This document concerns the SnoaL-like domain-containing protein from Nitrososphaerota.

Target sequence: MNQNIELVKKFYSLFGKQDRAFLELCDDNIEWTVMKNMPNGGTHTGKKAVFDGYFPKLFAKFAEFHVITDEFITADNRVIVFGTYKITSKSKKKFDAPFVHIYTIQDSKIAKFRQYSDTKEIQNAID

Starting binder sequence: SKEELKEKLKEAYDTALKDKEKLDYLFKDLMEKIKENKELFSKEAIERLESAYENREDNIEEVHEELAFLIIVLHIIN

This is the structural model for those sequences.
């Protein structure tokens, strides 16, 4: 069902447009799991923990952190997204880290997120 | 500069829930830097931060939330 892909594409689009409506696409108790070796890695629960806590702290470690999506596929109530983080360190060095994002959709909302990436590249970009 | 703005945003974000007097000291300089770089933000985003700050005695958490949002935006826009 392509509705789940469109929801996830809308999430990325709203985030890039500075449109806080992306929060409406998320369950209030969303579970946001990033790899243990990410800065502040693990599971963050709830919109505030994710968007007011985790992301500002993550992004502030870098000069730029761009999420570039490439391919979207679906399996049941999940959307799998392949892409690349394009990172600029504070010392202006460029790093690329491949990622997979896995969204679980329940009741037309993002209920869970799980990330896999090259955390060595991401950690090497913190300087 | 954009880098100076990022530093001031982070400092205000880290301060907002901990030290109201320090936040007040930081906020004037932060708003000047935002105005110097206003093309990086929507008008609505700037107005939301200003409104939250005006009401900070009643809801300091809203100031923290709006600062968090601007940090996110600033790091994902070229």
């Amino acid at each position: 069902m392509n509705q789940n892909i469109e929801l996830v594409k809308k999430f990325y689009s709203l985030f890039g447009k500075q449109d806080r409506a992306f929060l409406e696409l998320c369950d209030d108790n969303i579970e946001w799991t990033v790899m243990k070796n990410m800065p502040n890695g693990g599971t963050h629960t709830g919109k505030k923990a994710v968007f007011d806590g985790y992301f500002p702290k993550l992004f502030a470690k870098f000069a730029e952190f761009h999420v570039i999506t490439d391919e979207f596929i679906t399996a049941d109530n999940r959307v799998i997204v392949f892409g690349t983080y394009k990172i600029t360190s504070k010392s202006k060095k460029k790093f690329d880290a491949p990622f997979v994002h896995i969204y679980t959709i329940q009741d037309s909302k993002i209920a869970k997120f799980r990330q896999y990436s090259d955390t060595k590249e991401i950690q090497n970009a913190i300087d | 500069s954009k880098e100076e703005l990022k530093e001031k945003l982070k400092e205000a974000y880290d301060t907002a829930l901990k030290d109201k007097e320090k936040l007040d000291y930081l906020f004037k300089d932060l708003m000047e830097k935002i105005k110097e770089n206003k093309e990086l933000f929507s008008k609505e985003a700037i107005e939301r931060l200003e409104s939250a700050y005006e009401n900070r005695e009643d809801n300091i958490e809203e100031v923290h939330e709006e600062l968090a949002f601007l940090i996110i935006v600033l790091h994902i826009i070229n």

Every structure and every binding effect described here is computed; none has been measured.

The first step takes the starting design as the reference and applies His75Ile, near the end of the binder's fourth helix. The histidine side chain hydrogen-bonds to the backbone of the target's Phe59 and Phe62 and rests against Phe59, while the residue's own backbone pairs with that of Phe65. The substitution brings a large predicted loss, and the reference stands. The model gives no reliable placement for Ile75, so its contacts are unknown. A plausible reason is that isoleucine's side chain cannot hydrogen-bond.

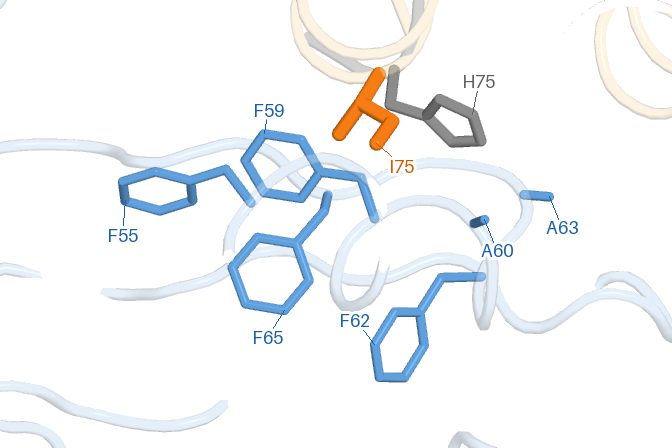
Close-up of His75Ile laid onto the earlier design's pose, with the old side chain in gray, the new one in orange and the target's Phe55, Phe59, Ala60, Phe62, Ala63 and Phe65 in blue. In every panel, a dashed line is a polar contact in that particular model; the discussion ignores those that don't recur across predictions.

The next step is Phe41Tyr, in the loop after the binder's second helix. Phe41 sits at the edge of the interface, just grazing the target's Gln18. The variant is much less likely to bind, by the model, and is not kept. Tyr41 has no dependable modelled position, and so slight a contact in the reference does not explain so large a drop. The added hydroxyl makes the side chain more polar, which may matter, but the cause remains open.

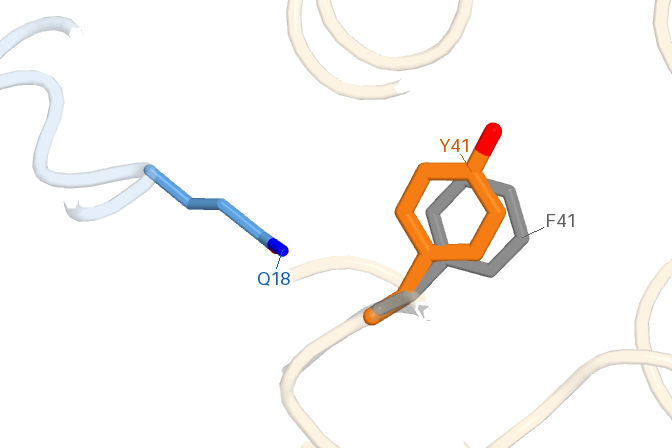
Close-up of Phe41Tyr laid onto the earlier design's pose, with the target's Gln18.

Glu65His follows, in the fourth helix. Glu65 forms a salt bridge with the target's Lys48 and lies against Asp52, whose like charge is an awkward neighbor. Histidine underperforms the reference in silico by a plain margin, so Glu65 stays. The new side chain cannot be placed with confidence. Its ring may fit less well here than glutamate's flexible chain, though no contact is available to test that idea.

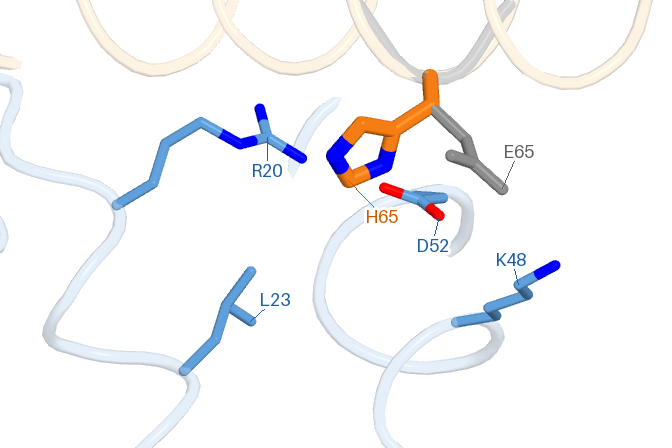
Close-up of Glu65His laid onto the earlier design's pose, with the target's Arg20, Leu23, Lys48 and Asp52.

Lys6Tyr changes the first helix of the binder. The lysine side chain hydrogen-bonds to the backbone of the target's Ala63, at the start of a strand. Predicted binding is sharply reduced, and the lysine is retained. No trustworthy position emerges for Tyr6. Exchanging a slim, flexible, charged chain for a bulky aromatic one probably disturbs this site, although the model does not show how.

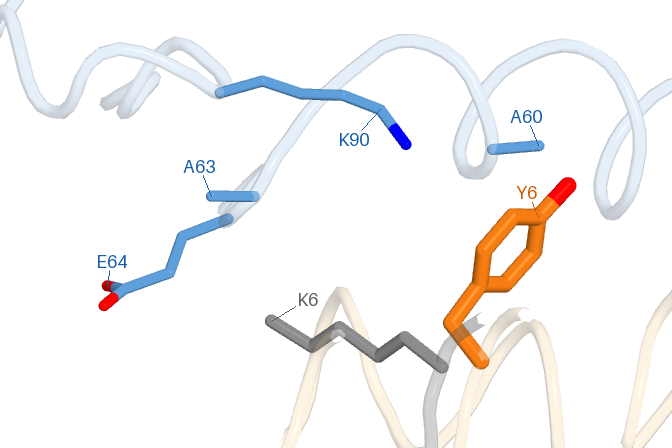
Close-up of Lys6Tyr, with the target's Ala60, Ala63, Glu64 and Lys90.

The following step returns to position 75 with His75Trp. As before, the histidine it replaces hydrogen-bonds to the backbone of Phe59 and Phe62, touches Phe59, and pairs backbone to backbone with Phe65. Tryptophan gives a large predicted gain and becomes part of the reference. Trp75 keeps all of these contacts, adds a hydrogen bond to the backbone of Ala63, and extends over Ala60 and Glu64. The likely advantage is a large aromatic surface that can still hydrogen-bond.

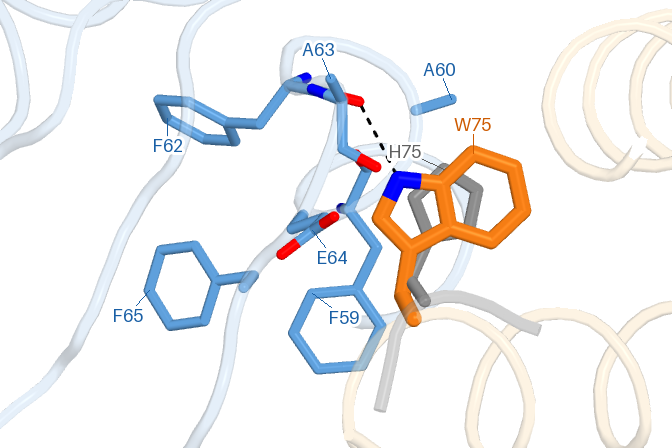
Close-up of His75Trp, with the target's Phe59, Ala60, Phe62, Ala63, Glu64 and Phe65.

Two neighbors in the fourth helix change together in the next step: Glu65Met and Glu66Gln. In the reference, Glu65 bridges to Lys48 and lies against Asp52, while Glu66 forms a salt bridge with the target's Arg20. The pair scores far below the reference and is dropped. Neither new side chain has a confident placement. Both substitutions remove a negative charge facing a basic target residue, which may contribute, but the step cannot divide the loss between them.

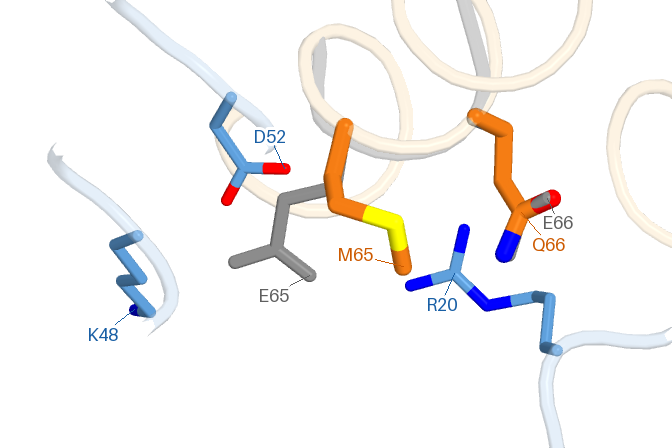
Close-up of Glu65Met and Glu66Gln laid onto the earlier design's pose, with the target's Arg20, Lys48 and Asp52.

Another pair comes next: Lys10Phe in the first helix and Ile76Met in the fourth. Lys10 lies against the target's Ala60, and Ile76 against Phe59. Together they outperform the reference in silico by a plain margin, and both are carried forward. Phe10 still meets Ala60, while Met76 touches Phe15 as well as Phe59. Elsewhere, His64 gains contact with Asp52, but Ser42 loses contact with Gln18, and Ala68 and Ile72 lose theirs with Pro56. More apolar surface beside apolar target residues may help, though the share of each substitution is unknown.

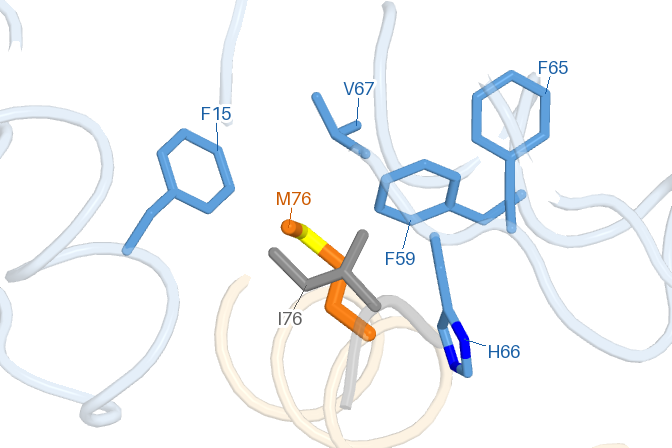
Close-up of Ile76Met, with the target's Phe15, Phe59, Phe65, His66 and Val67.

Ile72Leu and Met76His then alter the same face of the fourth helix. Ile72 is surrounded by the target's Phe15, Phe51, Phe55 and Phe59; Met76 rests on Phe15 and Phe59. The double variant shows a large predicted loss, leaving the reference as it was. Leu72 gives up Phe51 and picks up Pro56, whereas His76 leaves both phenylalanines and only skims Gly16 and His66. Ser42 also loses its backbone hydrogen bond to Gln18, and His64 its contact with Asp52. The more polar histidine is a plausible weak point among the phenylalanines, but the effects are not separated.

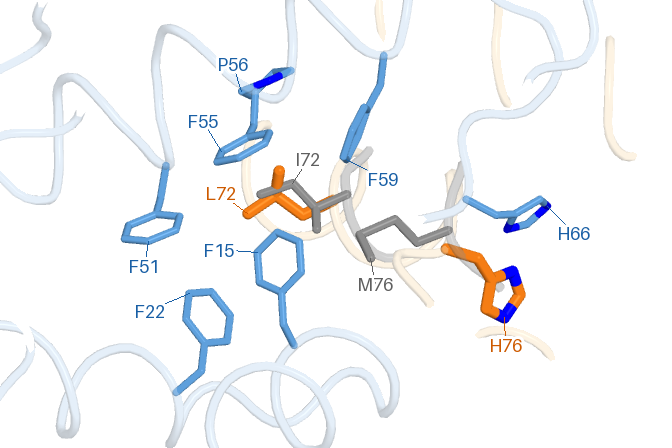
Close-up of Ile72Leu and Met76His, with the target's Phe15, Phe22, Phe51, Phe55, Pro56, Phe59 and His66.

The next step combines Tyr13Ser, in the first helix, with Phe41Ile, in the loop. The Tyr13 side chain hydrogen-bonds to the backbone of the target's Asp52 and Gly53 and lies against Pro56; Phe41 still only grazes Gln18. By the model, the combination is much less likely to bind, and neither substitution is kept. Ser13 has no lasting contact with the target, and Ile41 is as marginal as the phenylalanine was. Lys2 gains a salt bridge with Glu64 and Phe69 reaches Asp19, but Trp75 loses Ala60. Serine is probably too small to replace tyrosine's contacts, although Phe41Ile may share in the loss.

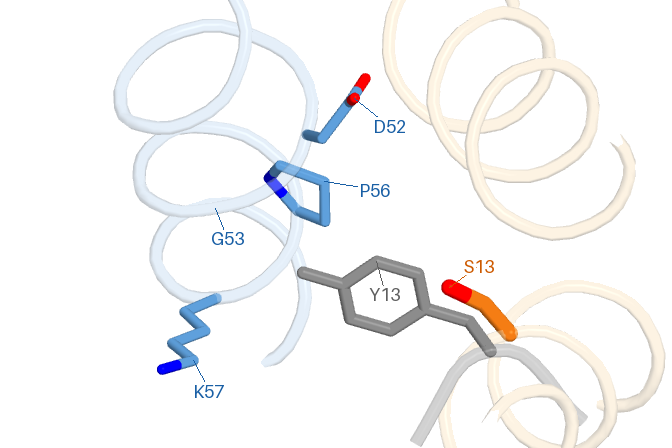
Close-up of Tyr13Ser, with the target's Asp52, Gly53, Pro56 and Lys57.

Tyr13Lys is then paired with Ile71Asp in the fourth helix. Tyr13 holds the backbone of Asp52 and Gly53 and touches Pro56, which Ile71 also contacts. Predicted binding is greatly reduced, and the reference is unchanged. Neither replacement has a position that can be relied on. Both put a charge where an uncharged side chain had met proline, a likely handicap, but the two contributions cannot be told apart.

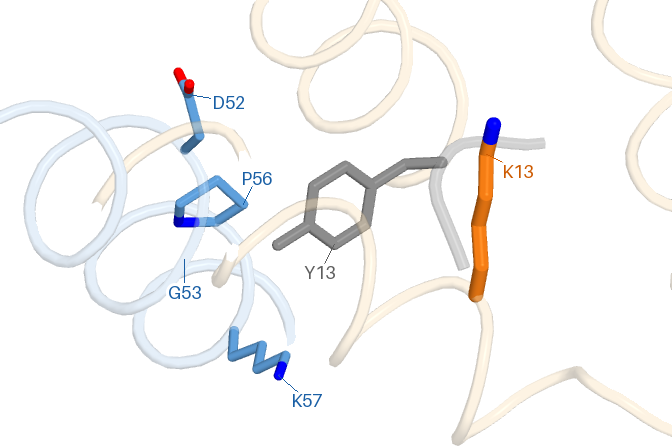
Close-up of Tyr13Lys laid onto the earlier design's pose, with the target's Asp52, Gly53, Pro56 and Lys57.

Glu65Gln revisits the fourth helix with a single substitution. Glu65 pairs with Lys48 and sits against Asp52, close to its like charge. This time predicted binding is essentially unchanged, and the reference keeps its glutamate. Gln65 still lies against Asp52 but no longer has the salt bridge. Removing the charge also removes the repulsion from Asp52, so the two effects may roughly cancel.

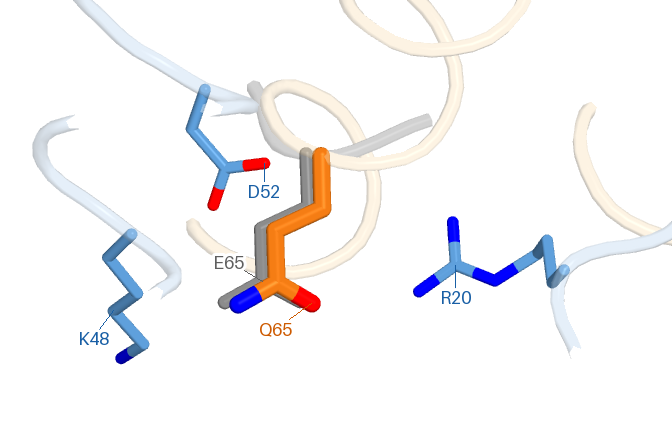
Close-up of Glu65Gln, with the target's Arg20, Lys48 and Asp52.

Tyr13Gln tests position 13 alone. The tyrosine's contacts are the hydrogen bonds to the backbone of Asp52 and Gly53 and the packing against Pro56. The variant scores far below the reference and is set aside. Gln13 keeps the hydrogen bond to Asp52 and the contact with Pro56 but loses the one to Gly53, and Trp75 moves off Ala60. Since much of the local pattern survives, the missing aromatic ring is a reasonable suspect.

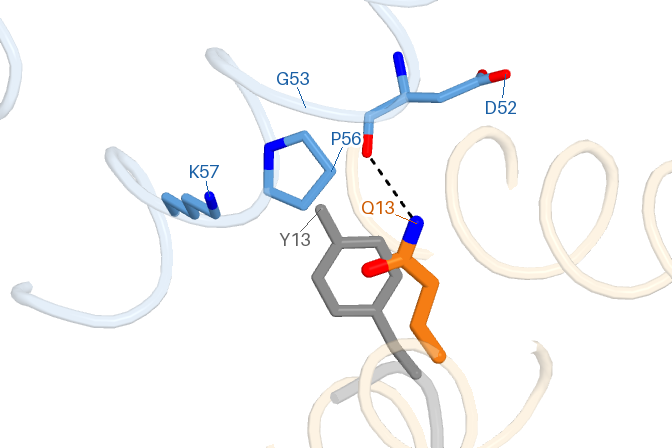
Close-up of Tyr13Gln, with the target's Asp52, Gly53, Pro56 and Lys57.

Lys6Leu and Ala68Val are introduced together. Lys6, in the first helix, hydrogen-bonds to the backbone of Ala63; Ala68, in the fourth, fits against Asp52. The result is a large predicted loss, and both original residues remain. The model is unsure where either new side chain goes. Leucine cannot supply the lysine's hydrogen bond, and valine is bulkier than alanine; either change, or both, could be responsible.

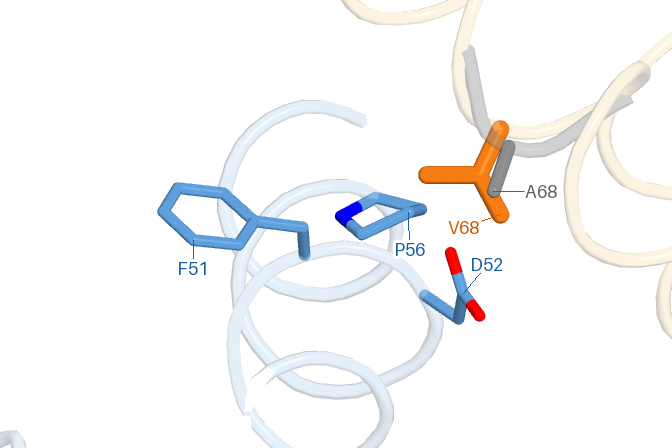
Close-up of Ala68Val laid onto the earlier design's pose, with the target's Phe51, Asp52 and Pro56.

Glu3Lys reverses a charge near the start of the first helix. In the reference, Glu3 forms a salt bridge with the target's Lys92. The substitution scores level with the reference, which is kept. Lys3 has no steady contact with the target, as might be expected with two positive charges facing each other. The lost bridge therefore seems to add little to predicted binding.

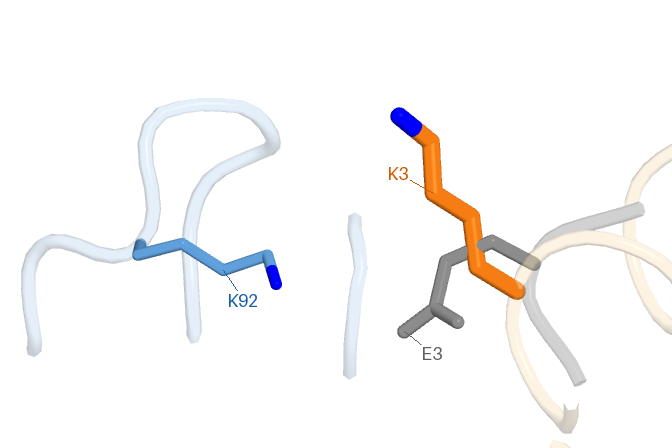
Close-up of Glu3Lys, with the target's Lys92.

Val73Ala trims a side chain in the fourth helix. Val73 lies against the target's Gln18. Predicted binding falls steeply, and the valine stays. Ala73 still touches Gln18, while Tyr13, some distance along the chain, loses its hydrogen bond to Gly53. The smaller side chain offers less apolar surface, which may weaken the fit, but the listed contacts alone hardly account for the size of the drop.

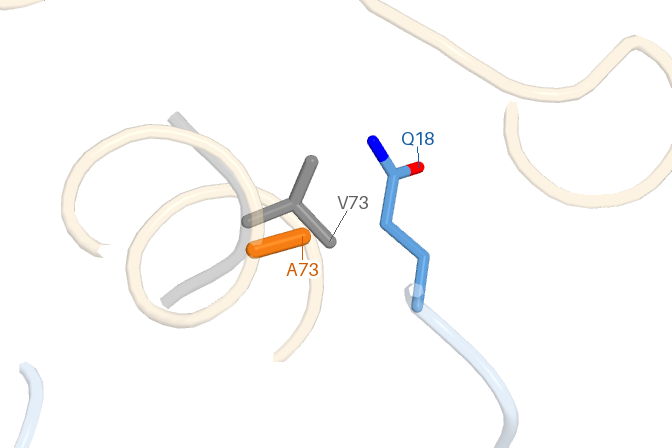
Close-up of Val73Ala, with the target's Gln18.

Ala68Asp puts a charged side chain in the fourth helix, where the small Ala68 rests against the target's Asp52. The variant underperforms the reference in silico by a wide margin and is not adopted. No firm position is found for Asp68. Here the chemistry suggests a simple explanation: a second negative charge beside Asp52 should be repelled.

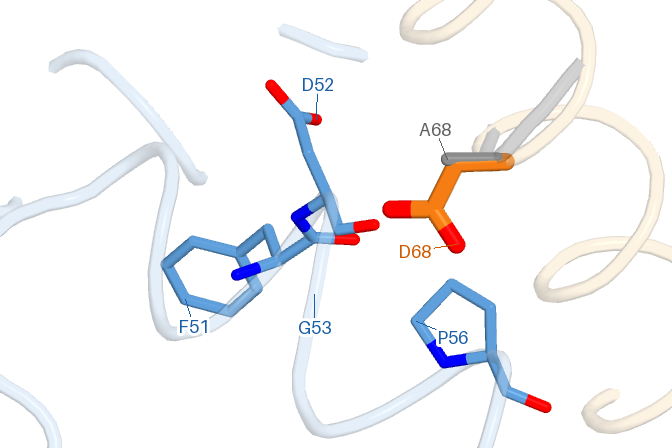
Close-up of Ala68Asp laid onto the earlier design's pose, with the target's Phe51, Asp52, Gly53 and Pro56.

Phe41Leu returns to the loop, where Phe41 just reaches Gln18. Leucine brings a plain predicted gain and enters the reference. Leu41 has the same marginal contact. Lys2 gains a salt bridge with Glu64 and Phe69 adds Asp19, while Tyr13 loses its hydrogen bond to Gly53. Because the first two changes also accompany the much poorer Tyr13Ser and Phe41Ile pair, they do not by themselves explain the improvement.

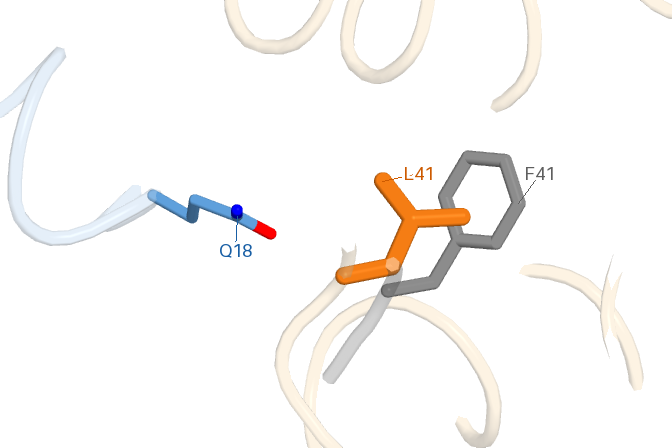
Close-up of Phe41Leu, with the target's Gln18.

This last reference is the best design overall, with a large predicted gain over the start. It carries Lys10Phe, Phe41Leu, His75Trp and Ile76Met.

Final binder sequence: SKEELKEKLFEAYDTALKDKEKLDYLFKDLMEKIKENKELLSKEAIERLESAYENREDNIEEVHEELAFLIIVLWMIN

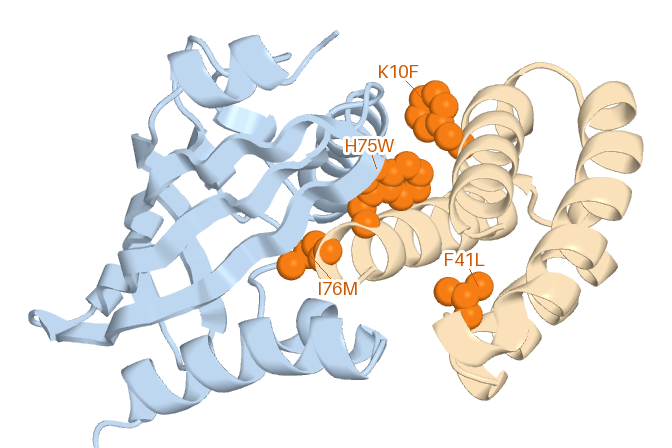
The whole final complex, with the target in pale blue, the binder in pale orange, and the side chains that differ from the start as orange spheres.

Taken together, the predictions favor a binder whose first and fourth helices carry most of the interface. Position 75 has the clearest preference: a large aromatic side chain that can also hydrogen-bond to the backbone around Phe59 and Phe62. Tryptophan is predicted to be much better than histidine, and isoleucine much worse. Position 13 favors tyrosine, beside Asp52 and Pro56. Glutamine alone is costly there, and serine and lysine also fail in company with other substitutions. The final design lacks the hydrogen bond to Gly53, so that contact does not appear essential.

Around Phe15, Phe55 and Phe59, apolar side chains at positions 72 and 76 look suitable. Methionine at 76 belongs to a favorable pair and histidine to an unfavorable one, so the preference is likely rather than isolated. Phenylalanine at 10, against Ala60, carries the same doubt. Position 73 favors valine over the smaller alanine, and position 68 favors a small, uncharged residue, with aspartate beside Asp52 best avoided. Valine at 68 is tried only alongside Lys6Leu and remains unresolved.

Lysine suits position 6, where its side chain reaches the backbone of Ala63; tyrosine is predicted to be much worse. Leucine suits the loop at position 41, and tyrosine does not, for reasons the contacts leave unclear.

Charge pairing needs a more selective reading. The bridges from Glu3 to Lys92 and from Glu65 to Lys48 can be lost with little predicted effect, yet histidine at 65 is unfavorable. Glu66, facing Arg20, is worth keeping as a precaution, since its only replacement is tested together with a change at 65. Overall, the predictions favor building apolar and aromatic contact first, keeping the hydrogen bonds to the target's backbone, and avoiding new negative charge near Asp52.